Student: Which part of the target does this binder cover?

Tutor: A surface of helices and loops, with hydrophobic patches bordered by charged side chains. The target is a mycothiol-dependent maleylpyruvate isomerase metal-binding domain-containing protein from Propionibacteriales, and the binder is a 92-residue minibinder. Every structure and outcome we discuss is computed, with no binding measurements behind it.

Student: Here is the target: MTFAKDERSALCDLLDQVGPDAPTLCAGWDAHALTVHLWIRETDPVGVSGMVARPLSGLLERRAAEVRQRWPFPELVDRIRKGPARLSVFAIPGVDEGANTTEYFVHHEDLRRAGDAPQPSRVLAPEVEEWMWRRLKLLARAWFRRAPVGVVLERLGSADADAEPDTIRATGGTSTVTLVGQPSELMLYAHGRTSVAEVKLIGEPEAVEQFGAADFHL

And here is the starting binder, our initial working design: GLSPEGRRLARRIMRRIERYVRRSFREHGIRIKSMDVSLMTAEEAADFLERFMDRYGDNPYVVAMPWAVRLRDERGRRVRRFVFVEVVFEEN

A model of the two together, with the target as the first chain:
């Protein structure tokens, strides 16, 4: 069983356990809203585009309401658990559902780390952390393009303790901030979960302050 | 490069993704002004994403949607490629 399938199953188990009203790290979303989001992400490219393309955001809201009305929460969770719908792009042979792994990982953490009794960070298999690191190499420049300072990602816990740490230079600048963490924690940070991600910021005090105050645009 | 079988599979996947995206826009009543479907290596995808964000990051009527695909190279080894669908759309 791949990490993507394991993560989908574990997230669905947690959703069953906590119920639809449980808090998440996503502002304004309880577990029900998060679950509706997961469904739309797998089944509706326009709905997904409404998460980033403002003219489409009203369509996302309408689609979310339709999904809520169509299935009770336990039934929706069960449908997600069973995997991609036959007509979903992720059911096309050759399409790597691994891209969806990040989505399931981040939202699993959104449930795990929310509320009054947040669960601690997980120890993930080394091959999963390596996959996350390769994913960060692809996306970091786009994610941090508007940072007011240079941004470097530094991988914690590389296999060789005596080697120089692996890094990604996301952006350049006259001053820099280095974000230090496991690839999975850096991934969580990059997805905006900065208050819970176990990431250390290193740099000149002014650079760190500028970085922390900045509002990153997609 | 890709094997002949890899290229055929890539074209089939790209066409199915294109139909899937067009269906979704049609179902929402959103008119597509233009669409581009491209197949990229990881290096090409990283460069494209940077250029796309520089040029279109503030344009709310342009979106790029990526999918990772598993294909075979000329030596039969598994390789990863990325299908990007870039859509310029219109308000209703």
């Amino acid at each position: 069983m791949t990490f993507a399938k394991d993560e989908r199953s574990a997230l669905c188990d947690l959703l069953d356990q906590v119920g639809p009203d449980a808090p998440t790290l996503c502002a304004g979303w309880d577990a029900h809203a998060l679950t509706v989001h997961l469904w739309i992400r797998e089944t509706d490219p326009v709905g997904v585009s409404g998460m980033v393309a403002r003219p489409l955001s009203g369509l996302l809201e309408r689609r979310a309401a339709e999904v809520r009305q169509r299935w009770p929460f336990p039934e929706l969770v069960d449908r997600i658990r069973k995997g991609p719908a036959r007509l979903s792009v992720f059911a096309i042979p050759g399409v790597d559902e691994g891209a969806n792994t990040t989505e399931y990982f981040v939202h699993h953490e959104d449930l795990r780390r929310a509320g009054d009794a947040p669960q601690p960070s997980r120890v993930l298999a080394p091959e999963v952390e390596e996959w996350m690191w390769r994913r960060l190499k692809l996306l970091a420049r786009a994610w941090f393009r508007r940072a007011p300072v240079g941004v470097v990602l530094e991988r914690l816990g590389s296999a060789d303790a005596d080697a120089e740490p692996d890094t990604i230079r996301a952006t350049g600048g006259t001053s820099t901030v280095t974000l230090v963490g496991q690839p999975s924690e850096l991934m969580l940070y990059a997805h905006g979960r900065t208050s819970v991600a176990e990431v250390k910021l290193i740099g000149e005090p002014e650079a760190v302050e500028q970085f922390g105050a900045a509002d990153f645009h997609l | 490069g890709l094997s002949p079988e890899g290229r055929r599979l890539a074209r089939r996947i790209m066409r199915r993704i294109e139909r899937y995206v067009r269906r979704s826009f049609r179902e929402h009543g959103i008119r597509i002004k233009s669409m581009d479907v491209s197949l990229m290596t990881a290096e090409e995808a990283a460069d494209f994403l940077e250029r796309f964000m520089d040029r279109y990051g503030d344009n709310p009527y342009v979106v790029a949607m990526p999918w990772a695909v598993r294909l075979r190279d000329e030596r039969g080894r598994r390789v990863r490629r990325f299908v990007f669908v870039e859509v310029v759309f219109e308000e209703n």

What happens with the binder substitutions Ser24→Ile, His28→Phe, Ala68→Pro and Phe89→Leu?

Tutor: They are predicted to be tolerated, leaving the working design as it is. In helix 1, Ser24 and His28 both hydrogen-bond to the target's Asp44. Their nonpolar replacements cannot, but Phe28 spreads over more of that surface, perhaps compensating. Pro68 keeps a backbone bond to the target's Asp96, while Leu89 loses the target's Leu56.

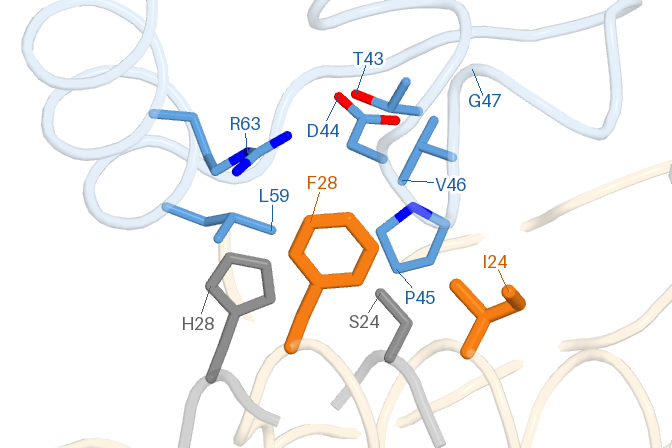
His28→Phe and Ser24→Ile near the target's Asp44, Pro45 and Leu59, with old side chains gray, new ones orange and target residues blue. These views use one predicted model apiece and draw its polar contacts as dashes; the text goes by what most predictions agree on, which may be fewer bonds.

Student: What about Phe25→Leu, Pro60→Trp, Val63→Ala and Phe89→Lys?

Tutor: No real change is predicted, so none is kept. The binder shifts, and the large Trp60 lies against the target's Val46 and Leu56, where proline touched Pro55. That may offset Lys89 leaving Leu56. Leu25 trades the target's Val46 for Pro45, and position 63 remains marginal.

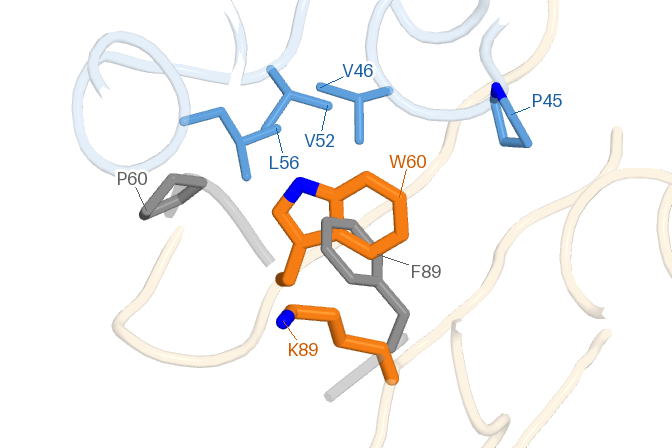
Pro60→Trp and Phe89→Lys near the target's Val46 and Leu56, with the old binder laid onto the new pose.

Student: And Ile13→Leu, His28→Phe and Asp54→Glu?

Tutor: This design is inferior by the score and has no reliable docked position. The original residues touch the target's Gly94, Asp44 and Arg145, respectively. Phe28 was tolerated earlier, which casts some suspicion on the other substitutions, conservative as they look.

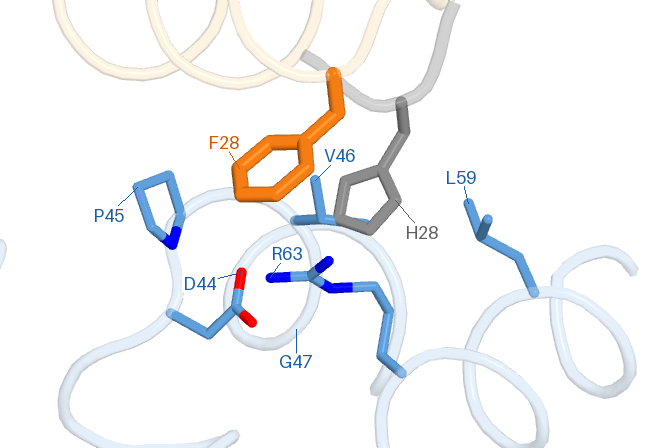
His28→Phe near the target's Asp44, Val46 and Leu59.

Student: How do Ile30→Leu, Ala46→Gly and Ala68→Phe fare?

Tutor: They are predicted to be tolerated, without displacing the working design. Phe68, on strand 2, keeps its backbone bond and reaches the target's Ala99, Arg135, Leu138 and Leu139. Against that, Gly46 loses the target's Leu138, Leu30 loses Leu56, and salt bridges to the target's Arg146 and Asp96 disappear. Gains and losses may cancel.

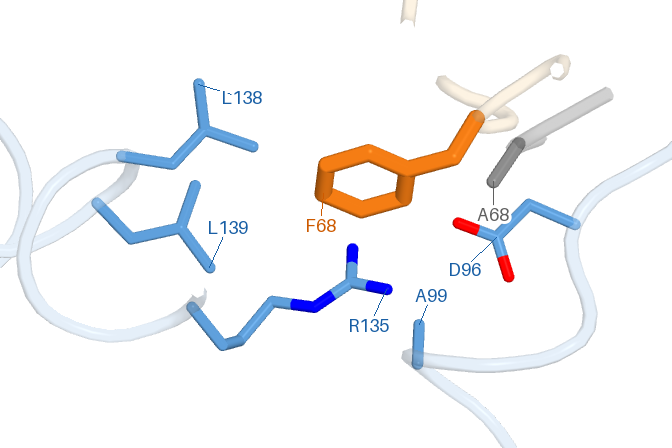
Ala68→Phe beside the target's Asp96, Arg135, Leu138 and Leu139.

Student: What follows from Tyr20→Glu, Tyr61→Met and Ala64→Val?

Tutor: Together they are predicted to strengthen binding, and this becomes the working design. Glu20 keeps the target's Val89 but gives up tyrosine's other contacts, and Met61 still rests on the target's Pro55. New backbone hydrogen bonds join binder Val64 to the target's Ser49, and binder Pro60 to its Arg54. The loop and strand 2 may sit better, though no single substitution can be credited.

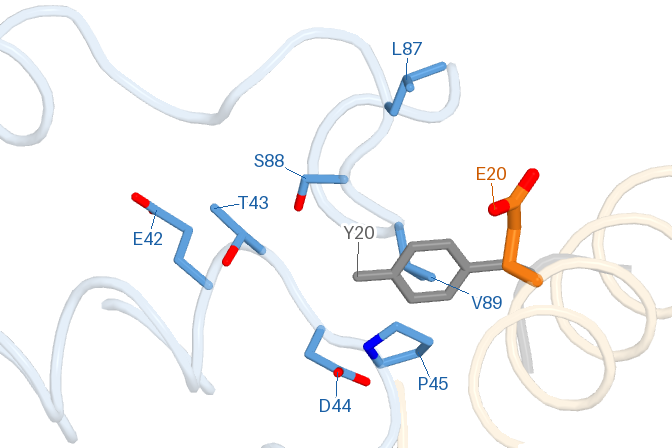
Tyr20→Glu near the target's Thr43, Pro45 and Val89.

Student: From there, what do Ser24→Arg and Met61→Val do?

Tutor: They are predicted to weaken binding. Arg24 bonds to the backbone of the target's Thr43, abandoning Asp44 and Pro45, and the shorter Val61 no longer reaches the target's Pro55. Binder Arg80 also ends up near the target's Arg134, where like charges may repel.

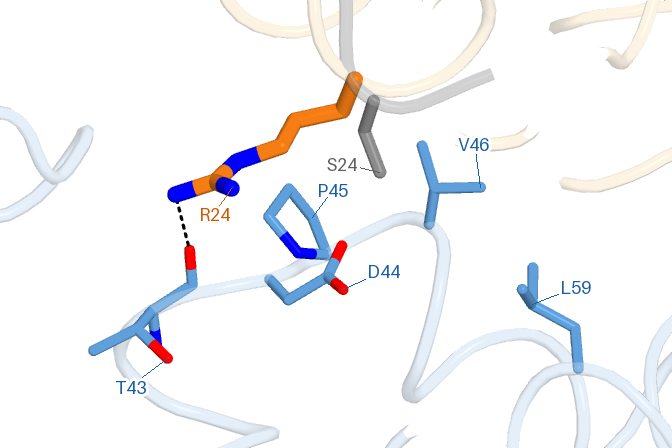
Ser24→Arg near the target's Thr43, Asp44 and Pro45.

Student: Suppose we take Arg16→Phe and Met53→Tyr.

Tutor: The result is inferior by the score. Phe16 adds the target's Val89 to an existing contact with Ile92. On helix 2, however, Met53 lies among the target's Met51, Arg145 and Leu218, and tyrosine retains only Arg145. That helix also loses a salt bridge to the target's Arg141, so the rigid ring may fit poorly.

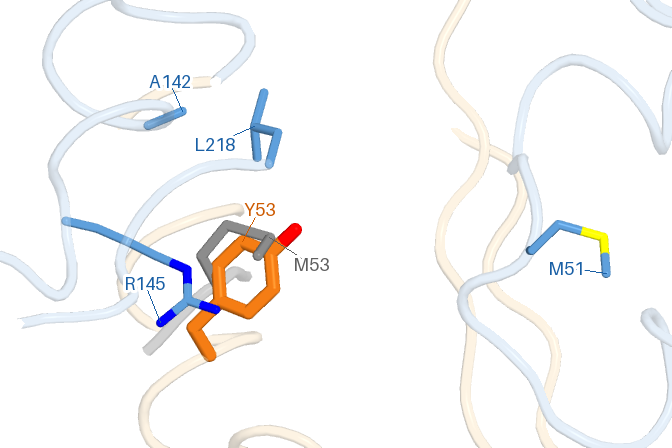
Met53→Tyr near the target's Met51, Arg145 and Leu218.

Student: What about Asp58→Gln, Met65→Trp, Pro66→Val and Val69→Trp?

Tutor: They are predicted to be severely damaging, with no dependable model of the complex. Gln58 lacks the charge that paired with the target's Arg146. The other positions, on strand 2, lie against the target's Ser49, Val48 and Val95. Tryptophans might crowd that strand, but the cause cannot be isolated.

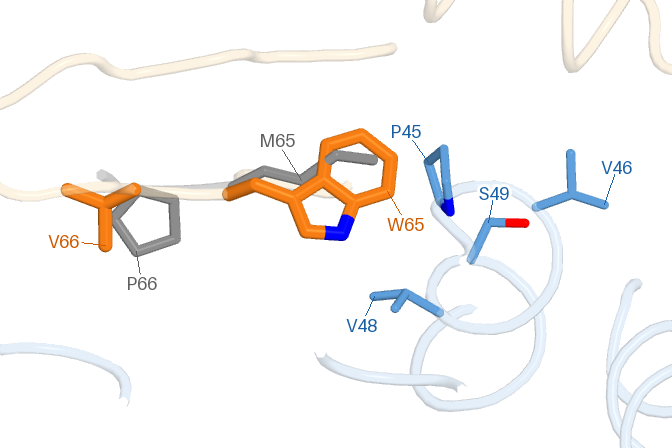
Met65→Trp and Pro66→Val near the target's Val48 and Ser49.

Student: And Arg16→Ala, Phe25→Leu and Met53→Val?

Tutor: This design is far inferior by the score. All three side chains shrink. Ala16 loses the target's Ile92, Leu25 only grazes its Leu56, and Val53 has no stable partner. Helix 2 also loses contacts with the target's Leu138 and Arg141, suggesting that this combination loosens both helices.

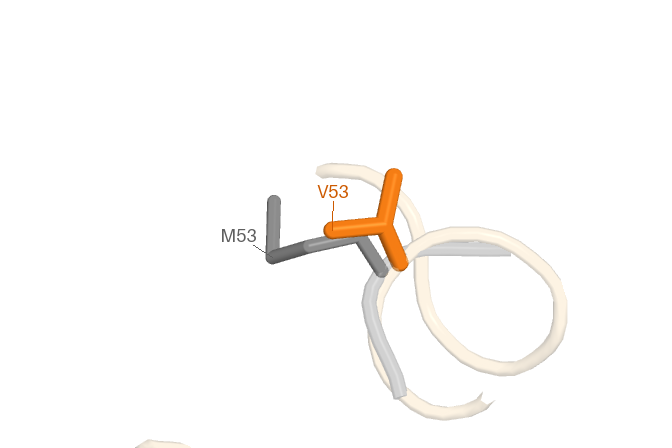
Met53→Val, with the old binder laid onto the new pose and no target residue near enough to draw.

Student: How about Ser24→Lys, Phe25→Tyr, Arg70→Val and Phe89→Trp?

Tutor: Weaker binding is predicted. Tyr25 gains a hydrogen bond to the target's Ser49 but leaves Leu56, Lys24 drops the bond to its Asp44, and Trp89 loses its Pro55. Val70 keeps the backbone bond to the target's Gly94 but cannot form arginine's salt bridge with Asp96. The cost may be shared.

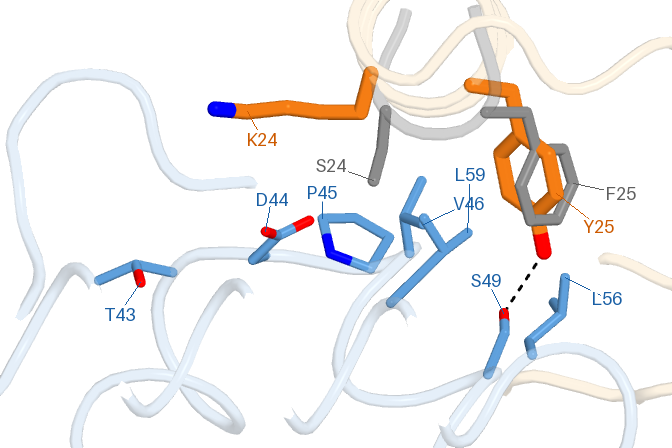
Ser24→Lys and Phe25→Tyr near the target's Asp44, Val46 and Ser49.

Student: What comes of Ile13→Tyr, Arg16→Ala and Glu50→Val?

Tutor: They are predicted to be tolerated, and the working design stays. In a shifted pose, Tyr13 covers the target's loop from Ile92 to Gly94 and hydrogen-bonds to the Pro93 backbone, while Ala16 still touches Ile92. This may make up for Val50, which contacts the target's Arg141 without a salt bridge.

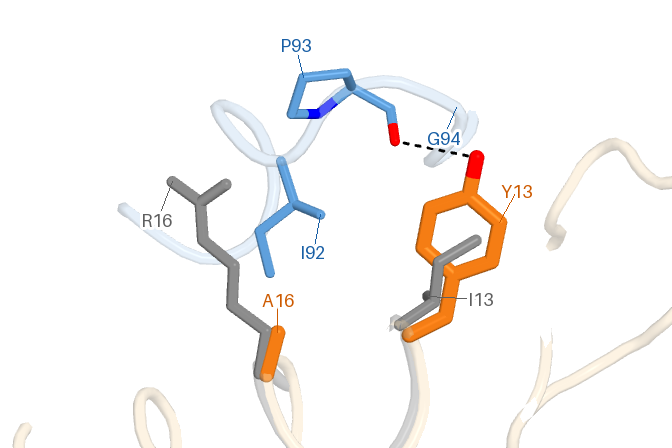
Ile13→Tyr and Arg16→Ala near the target's Ile92, Pro93 and Gly94, with the old binder laid onto the new pose.

Student: And Ile13→Lys, Ile17→Met, Glu20→Thr and Leu49→Met?

Tutor: These are predicted to be damaging. The binder moves, and none of the new residues holds a lasting contact. Positions 13, 17 and 20 previously lined the target's Gly94 and Val89, so helix 1 appears to slip off a largely nonpolar patch, where lysine would be an awkward partner.

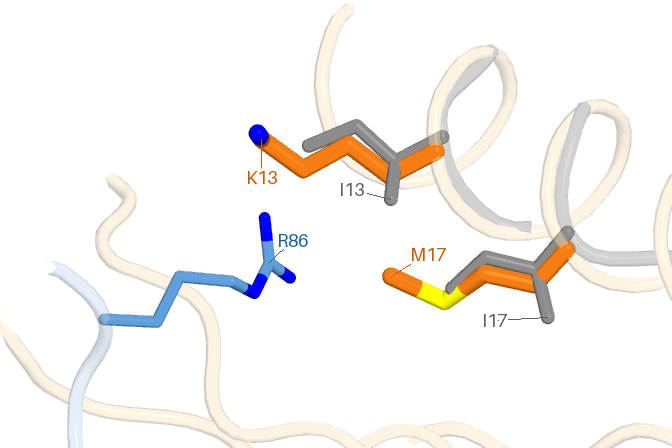
Ile13→Lys and Ile17→Met with the target's Arg86, the old binder laid onto the new pose.

Student: What do Phe25→Tyr, His28→Tyr, Leu49→Met and Asp58→Asn give?

Tutor: They are predicted to weaken binding greatly. Tyr25 preserves its contacts, and Tyr28 even adds a hydrogen bond to the target's Asp44. But neutral Asn58 loses the target's Arg146, Met49 finds no partner, and helix 2 loses contacts with the target's Leu138 and Arg141. The trouble probably lies on that side.

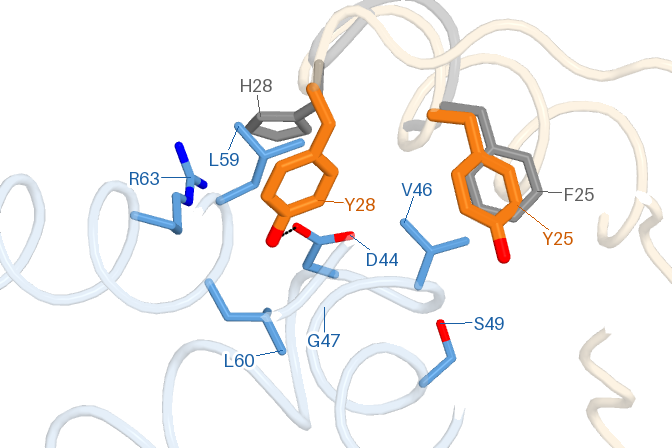
His28→Tyr and Phe25→Tyr near the target's Asp44, Val46 and Leu59.

Student: How do Met61→Asp, Arg70→Gln and Phe82→Val compare?

Tutor: By the score, they are inferior. Asp61 exchanges packing on the target's Pro55 for a salt bridge with its Arg54. Gln70 loses the target's Asp96, and Val82, on strand 3, falls short of its Leu138. Binder Asp58 also parts from the target's Arg146. The new charge pair apparently cannot repay all this.

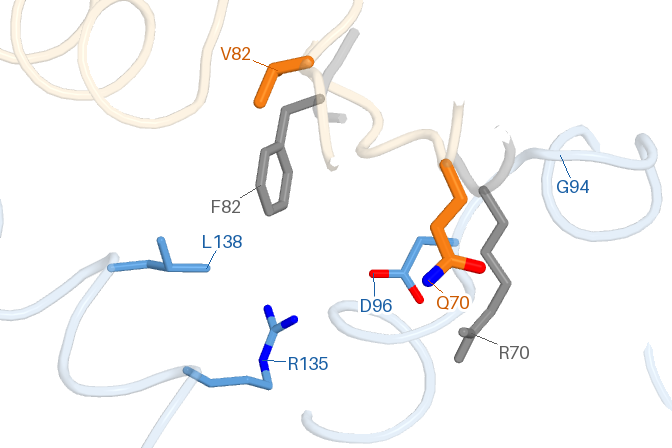
Arg70→Gln and Phe82→Val near the target's Asp96 and Leu138.

Student: What about Ala45→Phe, Leu49→Val, Glu50→Gln and Asp54→Gln, all in helix 2?

Tutor: The set is predicted to be damaging. Phe45 reaches the target's Leu139 and Val49 its Ala142, but neither glutamine contacts anything steadily. Glu50 had paired with the target's Arg141, and Asp54 lay near its Arg145. Removing both acids opposite these arginines plausibly outweighs the added packing.

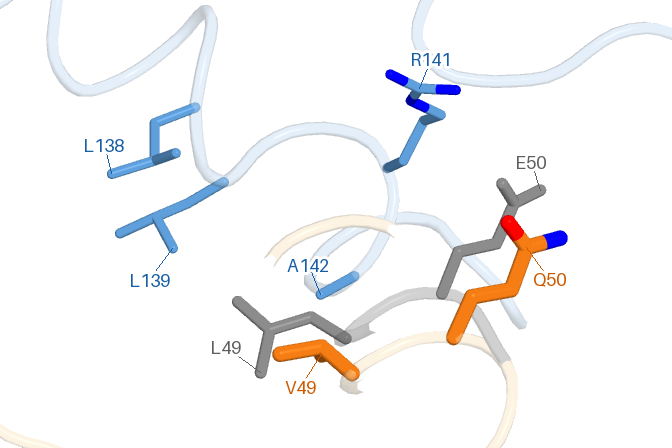
Glu50→Gln and Leu49→Val near the target's Arg141 and Ala142.

Student: And Met53→Val with Arg70→Lys?

Tutor: This pair is predicted to be advantageous and enters the working design. Lys70 preserves arginine's contacts, including the salt bridge to the target's Asp96. Val53 lies against the target's Ala142 and Arg145, with a backbone hydrogen bond to Arg146. Helix 2 may seat better, but the same valine made no contact earlier, so its fit seems to depend on the other substitutions.

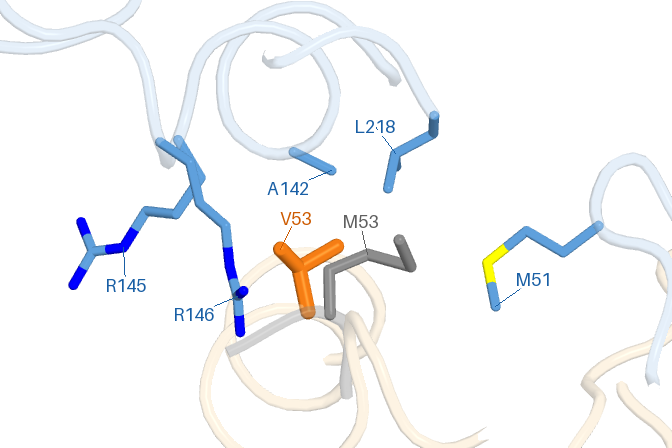
Met53→Val near the target's Ala142, Arg145 and Arg146.

Student: What happens on adding Arg16→Ala, Ser24→Thr, Phe25→Leu and Phe84→Glu?

Tutor: The design is superior by the score, so all four are carried forward. Thr24 moves from the target's Asp44 and Pro45 to Val46. Ala16 and Leu25 barely reach the target, and position 84 has no steady contact before or after. Meanwhile binder Leu49 and Glu50 gain packing on the target's Ala142, and Leu49 on its Leu218. Ala16, Leu25 and Val53 fared badly together before, and local contacts do not explain the reversal.

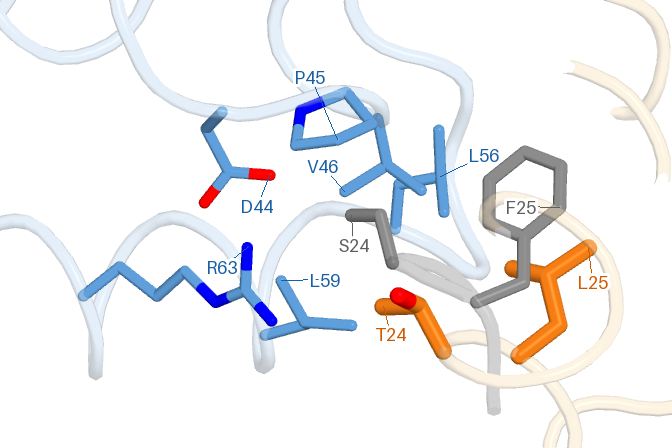
Ser24→Thr and Phe25→Leu near the target's Asp44, Val46 and Leu56.

Student: And Ile13→Leu, Asp54→Leu and Phe89→Ile?

Tutor: They are predicted to weaken binding sharply, and no trustworthy pose emerges. In the working design, Ile13 touches the target's Ile92 and Val95, Asp54 pairs with its Arg145, and Phe89 covers its Ala53, Pro55 and Leu56. Both designs that combine Leu13 with a change at 54 lack a reliable pose, so those suspects cannot be separated.

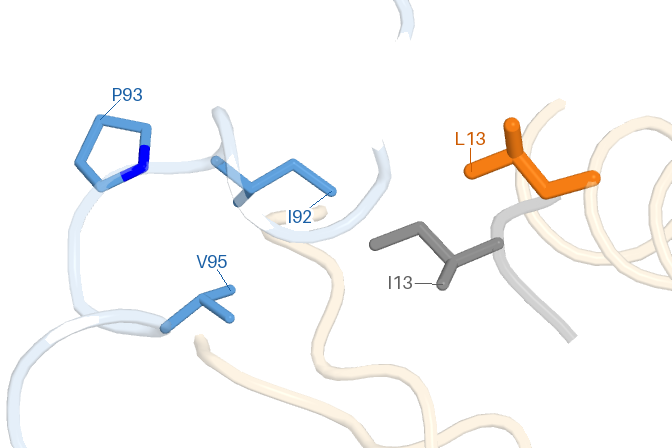
Ile13→Leu near the target's Ile92, Pro93 and Val95.

Student: Which design is best overall?

Tutor: The working design carrying Arg16→Ala, Tyr20→Glu, Ser24→Thr, Phe25→Leu, Met53→Val, Tyr61→Met, Ala64→Val, Arg70→Lys and Phe84→Glu. It is far superior to the start by the score, with a confidently predicted interface.

Its sequence is: GLSPEGRRLARRIMRAIEREVRRTLREHGIRIKSMDVSLMTAEEAADFLERFVDRYGDNPMVVVMPWAVKLRDERGRRVRRFVEVEVVFEEN

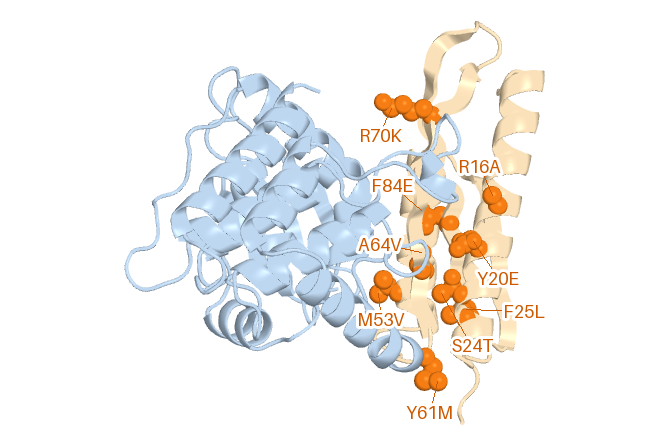
The whole final complex, with the target pale blue, the binder pale orange and side chains that differ from the start as orange spheres.

Student: So what does this target want from a binder?

Tutor: The predictions favor acids at binder positions 50, 54 and 58, facing the target's Arg141, Arg145 and Arg146. Beside them, moderately sized hydrophobic residues, Leu49 and Val53, cover the target's Ala142 and Leu218.

They also favor nonpolar cover elsewhere: binder Ile13, Ile17 and Trp67 on the target's Val89 to Val95 stretch, and Ile30, Met61 and Phe89 around its Pro55. Backbone hydrogen bonds from binder positions 60, 64, 68 and 70 secure the loop and strand 2. Positive residues at 70 and 80 suit the target's Asp96, though only Arg80 keeps that salt bridge in the final model.

Designs fare worse when they replace Leu49, Asp54 or Asp58, put long basic residues at 24, or load strand 2 with tryptophans. These substitutions all come in groups, so the predictions support each warning only in combination.